# Minibinder design review: a DinB-like domain-containing protein

The target is a DinB-like domain-containing protein, or possibly one domain of it.

Target sequence: MELLIKELKKLLIGGGAHVGLKDAAADIPFAMLGERPHGLPYSIWQLVEHIRIAQWDMLEFSKDGNHKSPKWPDEYWPEENAPADKNSWDKTLKQIDDDLNEFIELIQKRDLYEPIPHGSGQNILREAFQIADHAAYHIAEIVVIRRLLGIWK

Starting binder, 88 residues: GRGSRSPEEDRELARELDEFVDHYDPDDSITPLMGIRFILQAGLPGSPQLVVRVIRASRDPPHFRAAALADARAMGYDAPALRIIAAA

Modelled complex:
Amino acid sequence: MELLIKELKKLLIGGGAHVGLKDAAADIPFAMLGERPHGLPYSIWQLVEHIRIAQWDMLEFSKDGNHKSPKWPDEYWPEENAPADKNSWDKTLKQIDDDLNEFIELIQKRDLYEPIPHGSGQNILREAFQIADHAAYHIAEIVVIRRLLGIWK
Amino acid sequence: GRGSRSPEEDRELARELDEFVDHYDPDDSITPLMGIRFILQAGLPGSPQLVVRVIRASRDPPHFRAAALADARAMGYDAPALRIIAAA
Repeated sequence: MELLIKELKKLLIGGGAHVGLKDAAADIPFAMLGERPHGLPYSIWQLVEHIRIAQWDMLEFSKDGNHKSPKWPDEYWPEENAPADKNSWDKTLKQIDDDLNEFIELIQKRDLYEPIPHGSGQNILREAFQIADHAAYHIAEIVVIRRLLGIWK
Repeated sequence: GRGSRSPEEDRELARELDEFVDHYDPDDSITPLMGIRFILQAGLPGSPQLVVRVIRASRDPPHFRAAALADARAMGYDAPALRIIAAA
């Protein structure tokens, strides 16, 4: 089990076969966080905050039977296309990292295959896969936006 | 890369992944999709064969076979491994 959890941590953190969030969101000019080039539906800020909200929701669901999920879909997205200020941007990135580390700690203490008691049959492994899959999907969109803006390596 | 795992660690991980495949829920589309990626990322000699087992147990083998081939190509798997997955 310890080796499987080690591999699962790598999947959750990203940066293996595919770009992880840390690299995809690094070194972006603040003024560009709100851009939606070529009529694309989301900005980098909206995508990153959406990743945070969804990851936070899955973490809290995994911990707490009293957790109330946001209302789908609107409450999983910020209203504004850009962060209010640089502190808000930095806080979102820090919160993503802190919540992911908390989830990684949780998977080390839980039986990955046992259903979450307050769920509908979900187990912790399924939640880990969903966190990773959801993040990877939106990270690809962030990279596309950065390429269109001319700010990707 | 071939990571830092010893041959003994590879065998233990293979056994754990074999158990994961046994807990696979065919009605949960997220588990087989991400399970395939997870097995391929592990990079075991037997990873293609484990992926075939996930594909064949799924509710939609053509869909998951296509996803597995895309992921394996992105991860740099060689032609023999791709042929094994394609035969699923």

The site is mostly helical. The target's L3, L4, L8, L11, L125 and F129 form a hydrophobic surface, bordered by M1, Y113 and the charged E7, R126 and D133. The binder meets it mainly through its first two helices. None of these binders has been made or assayed, so all structures and outcomes are computed.

## 1. M34F

M34F, in binder helix 2, is predicted to bind far more weakly than the starting design. M34 lies against the target's L11, F129, A132 and D133. The phenylalanine variant cannot be placed reliably, leaving no new contacts to compare. A rigid ring may not fit where flexible methionine does.

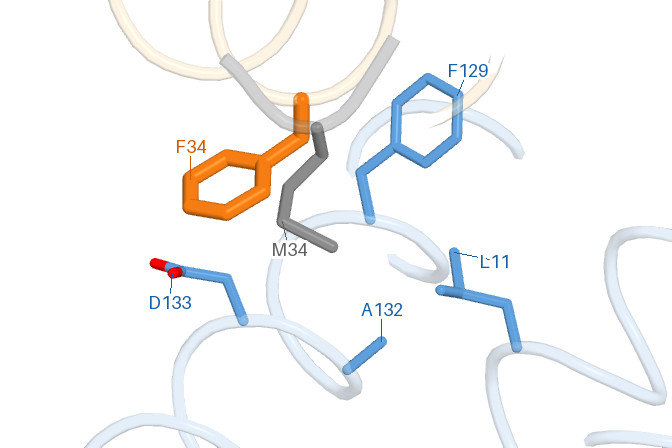
M34F beside target L11, F129, A132 and D133, with the old side chain gray, the new one orange and target residues blue. In every panel, a dashed line is a polar contact in that particular model; a bond that most other predictions lack is treated as absent in the text.

## 2. Y24L

With Y24L, in the loop after helix 1, predicted binding is far tighter, and this variant becomes the incumbent. The tyrosine has no lasting target contact, and the leucine only grazes the target's L125 and F129. Binder F20 gains target L4, while binder I30 and T31 lose their packing on D133 and F129, respectively. These shifts do not explain so large a gain, though a smaller, nonpolar residue may let the helices settle better.

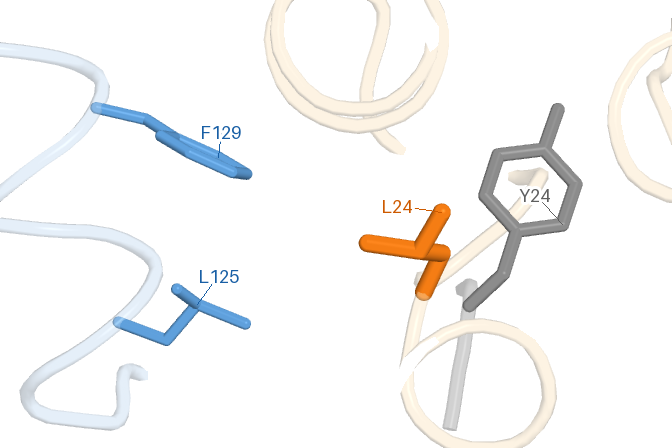
Y24L with target L125 and F129.

## 3. D28W and I30D

Together, D28W and I30D give a variant expected to bind more weakly than the incumbent. Loop residue 28 trades a salt bridge with the target's R126 for packing against Q122 and R126. In helix 2, I30 rests on the target's R126, F129 and Q130; aspartate instead forms a salt bridge with R126 and a hydrogen bond to Q130, but sits near the target's negative D133. Repulsion or lost hydrophobic contact may outweigh the new bonds, but neither mutation is isolated.

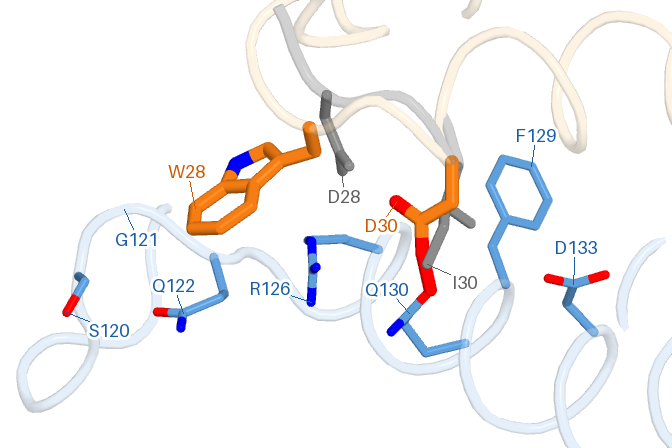
D28W and I30D with target Q122, R126, F129, Q130 and D133.

## 4. E19D

E19D, in helix 1, leaves predicted binding essentially unchanged and is not kept. Glutamate leans on the target's Y113, which the shorter aspartate scarcely reaches, and binder R37 picks up target L11. Close packing at position 19 seems dispensable.

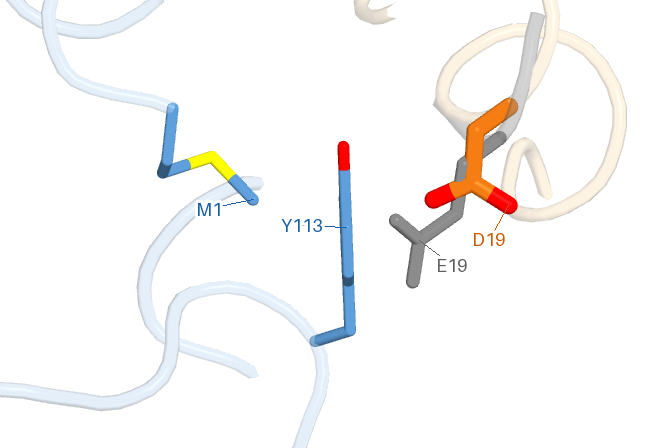
E19D near target M1 and Y113.

## 5. E9R and I30A

The variant carrying E9R and I30A is predicted to bind much more weakly. In helix 1, arginine preserves E9's contact with the target's L3 but brings a positive charge near its K6. Alanine gives up I30's packing on target R126, F129 and Q130, only brushing the last. Binder E16 gains target L3, and binder L13 loses target L4. Both repulsion and lost packing could contribute.

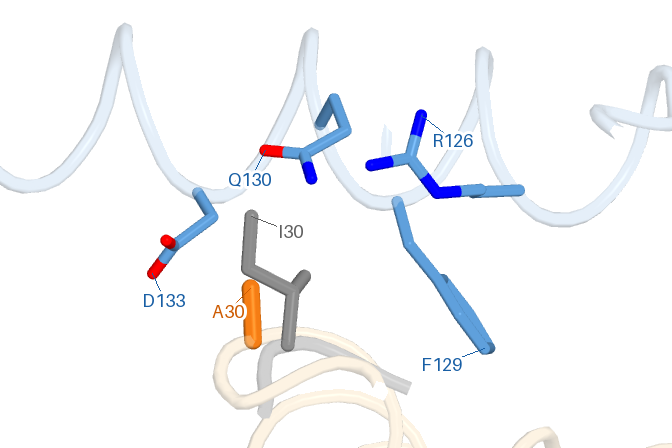
I30A with target R126, F129, Q130 and D133.

## 6. A86L

A86L makes no appreciable difference to computed binding, so the incumbent stands. Neither side chain at this helix 5 position holds a contact with the target, which fits the outcome. Elsewhere, binder Q41 gains contact with target L11.

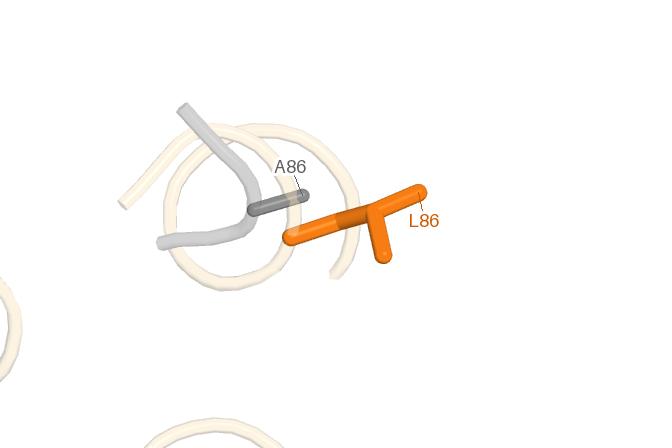
A86L, with no target residue near enough to draw.

## 7. R5H and L13M

Combining R5H with L13M makes predicted binding far weaker. The binder's loop residue R5 forms a salt bridge with the target's E7, whereas histidine finds no stable partner. In helix 1, L13 spans the target's L3, L4 and E7, but methionine reaches only L3. Both mutations remove contacts with the target's first helix, and their shares of the loss cannot be separated.

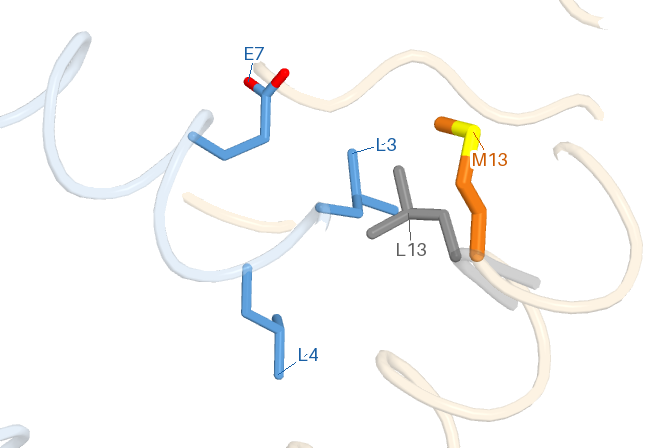
L13M beside target L3, L4 and E7.

## 8. E9Y

E9Y is predicted to bind more weakly than the incumbent. Tyrosine retains the contact with target L3 and adds a hydrogen bond to E7. As in variant 5, binder E16 gains target L3 while binder L13 loses target L4. A larger residue here may nudge helix 1 out of position, costing more than the hydrogen bond returns.

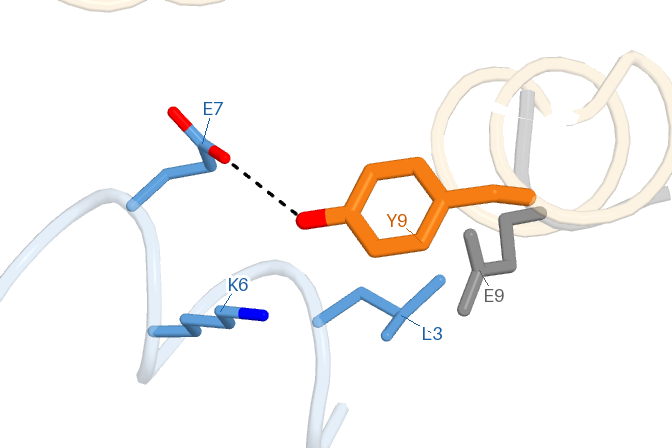
E9Y with target L3, K6 and E7.

## 9. T31L

T31L, in helix 2, tightens predicted binding and joins Y24L in the incumbent. Threonine only skims the target's R126 and F129, whereas leucine packs against both and against L125. Binder S29 also gains a hydrogen bond to R126. The likely benefit is that a longer, nonpolar side chain covers hydrophobic surface that threonine leaves open.

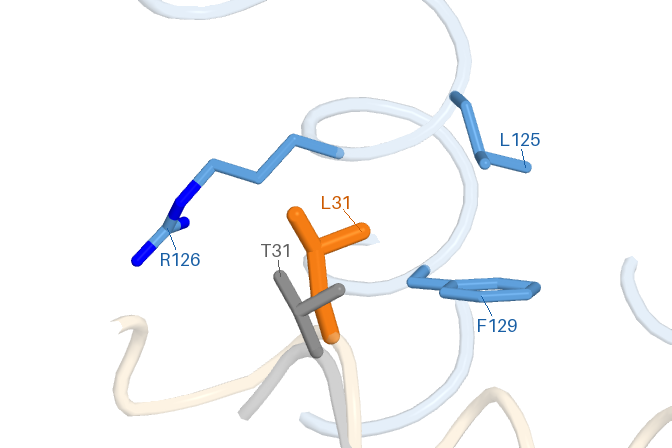
T31L with target L125, R126 and F129.

## 10. H23W

With H23W, at the end of helix 1, the binder is expected to bind more weakly. Tryptophan keeps histidine's contact with target Y113 and adds L125, while binder I30 gains target Q130. However, binder L31 loses L125 and binder F20 loses target L4. The large ring appears to displace existing packing as it adds its own.

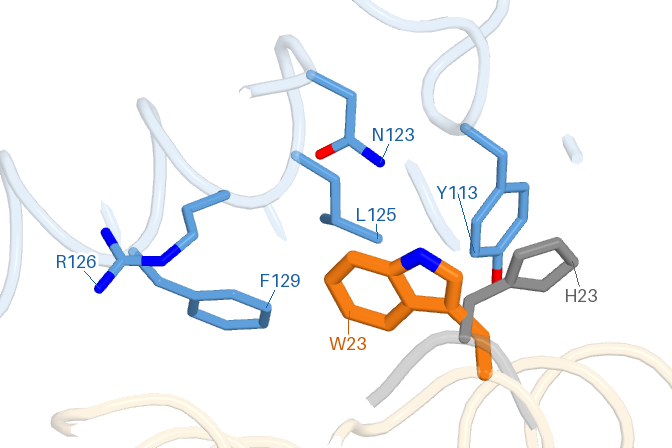
H23W among target Y113, N123, L125, R126 and F129.

## 11. L31S

L31S weakens modelled binding. Serine loses leucine's contact with target L125 and hardly reaches R126 and F129, and binder S29 loses its hydrogen bond to R126. New contacts from binder L13 to target E7 and binder I30 to target Q130 apparently do not compensate. This supports a need for hydrophobic bulk at position 31.

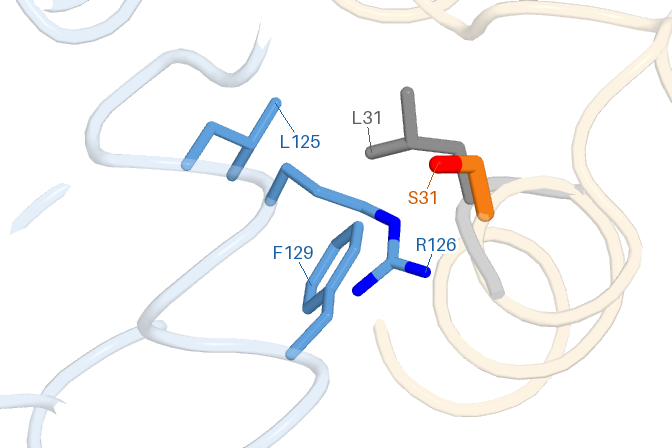
L31S beside target L125, R126 and F129.

## 12. I30A

On its own, I30A is predicted to bind more weakly. The incumbent's isoleucine lies against target R126 and F129, while alanine makes only glancing contact with R126. Nearby, binder S29, L31 and M34 lose contacts with target R126, L125 and L11, respectively, although binder E16 gains backbone hydrogen bonds to target E2 and L3. Isoleucine may therefore help seat this whole stretch of helix 2.

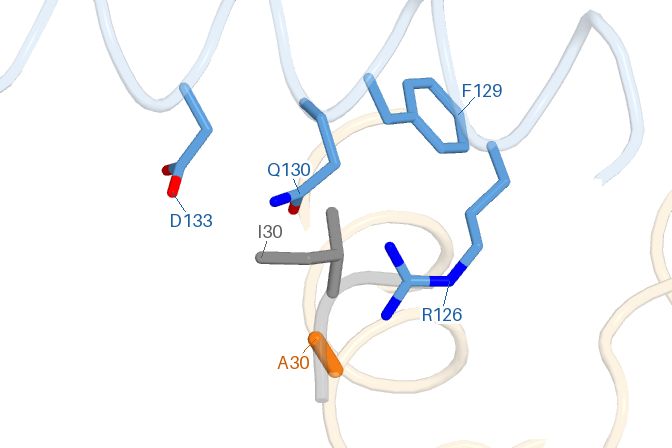
I30A near target R126, F129, Q130 and D133.

## 13. E16F

Predicted binding is much weaker with E16F, in helix 1. Glutamate packs against the target's M1 and L4 and hydrogen-bonds to their backbone, a role that suits a carboxylate at the start of a target helix. Phenylalanine's ring cannot make those bonds, a plausible cause, though the variant yields no dependable bound structure to inspect.

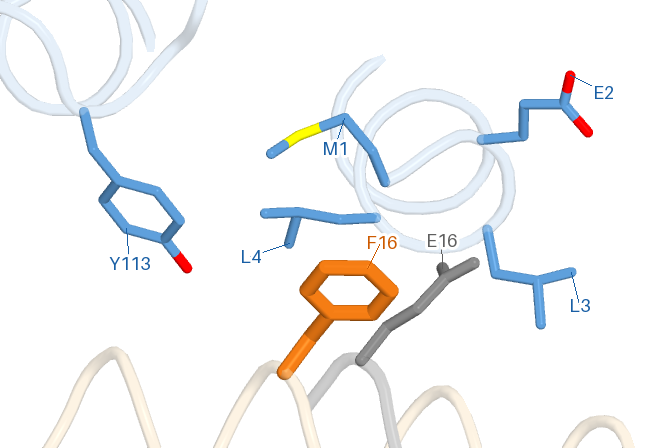
E16F with target M1, E2, L3, L4 and Y113.

## 14. L31W

The L31W variant is computed to bind more weakly. Tryptophan retains leucine's contacts with target L125, R126 and F129 and adds N123. Yet binder D28 no longer packs on R126, S29 loses its hydrogen bond there, and F20 loses target L4. Taken with threonine and serine, this suggests that position 31 suits a medium-sized hydrophobic residue, with tryptophan crowding its neighbors.

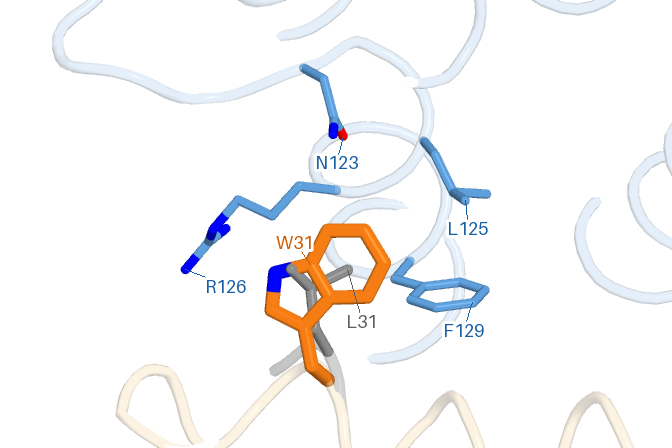
L31W with target N123, L125, R126 and F129.

## 15. F20L and F38L

The pair F20L and F38L is predicted to bind more tightly, and both enter the incumbent. In helix 1, position 20 keeps target L4 and L125 but releases F129. In helix 2, position 38 keeps target E7, L8, L11 and F129 but releases L4. Binder L13 shifts from target L4 to E7, binder E19 gains Y113, and binder Q41 hydrogen-bonds to E7, while S29 loses its bond to R126. Smaller side chains may let the helices fit the surface better, but neither mutation can be credited alone.

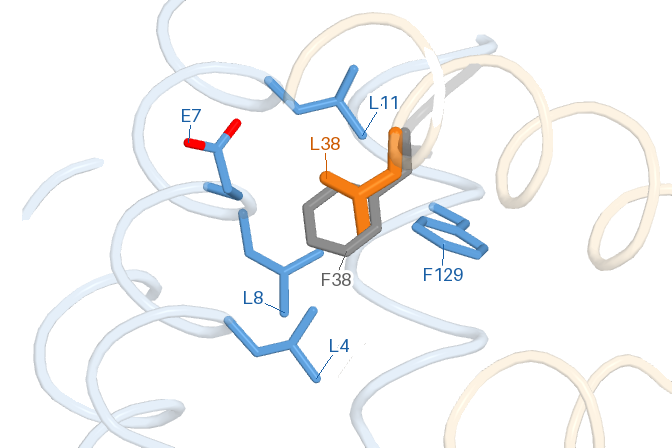
F38L among target L4, E7, L8, L11 and F129.

## 16. M34K

M34K gives weaker predicted binding than the incumbent. Lysine keeps methionine's contacts with target F129 and D133 and forms a salt bridge with D133, but loses L11 and A132. The ion pair probably cannot repay the lost packing and the cost of partly burying a charge.

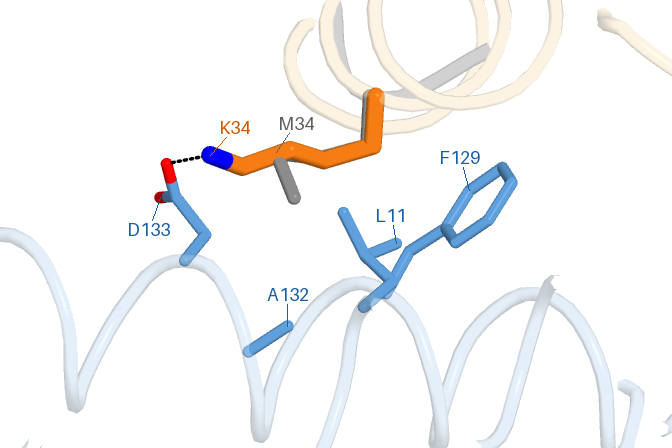
M34K with target L11, F129, A132 and D133.

## The best design and what the target favors

The best design carries F20L, Y24L, T31L and F38L. It is predicted to bind far more tightly than the start, with a confidently modelled interface.

Final sequence: GRGSRSPEEDRELARELDELVDHLDPDDSILPLMGIRLILQAGLPGSPQLVVRVIRASRDPPHFRAAALADARAMGYDAPALRIIAAA

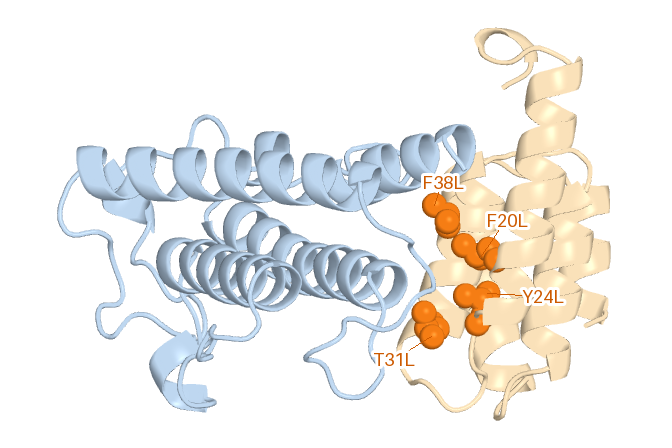
The final complex, with the target pale blue, the binder pale orange and side chains that differ from the start as orange spheres.

The predictions favor medium-sized, nonaromatic hydrophobic residues at the center of the interface. Binder I30 and L31 cover the target's L125, R126 and F129, binder M34 reaches from L11 to D133, and leucines at 20 and 38, tested only together, cover L4, L8 and their neighbors. Leucine is also strongly preferred to tyrosine at 24, despite little direct contact.

Around that center, they favor keeping binder E16 against the target's N-terminal backbone and H23 against Y113. Paired mutations give less direct support for binder L13 and for the salt bridges from binder R5 to target E7 and binder D28 to target R126. Positions 19 and 86 tolerate the changes tried.

They argue against large aromatics at 9, 16, 23, 31 and 34, small residues at 30 and 31, lysine at 34 and, less certainly, like charges near the target's K6 or D133. An added hydrogen bond or salt bridge is not enough to predict tighter binding when it costs hydrophobic packing.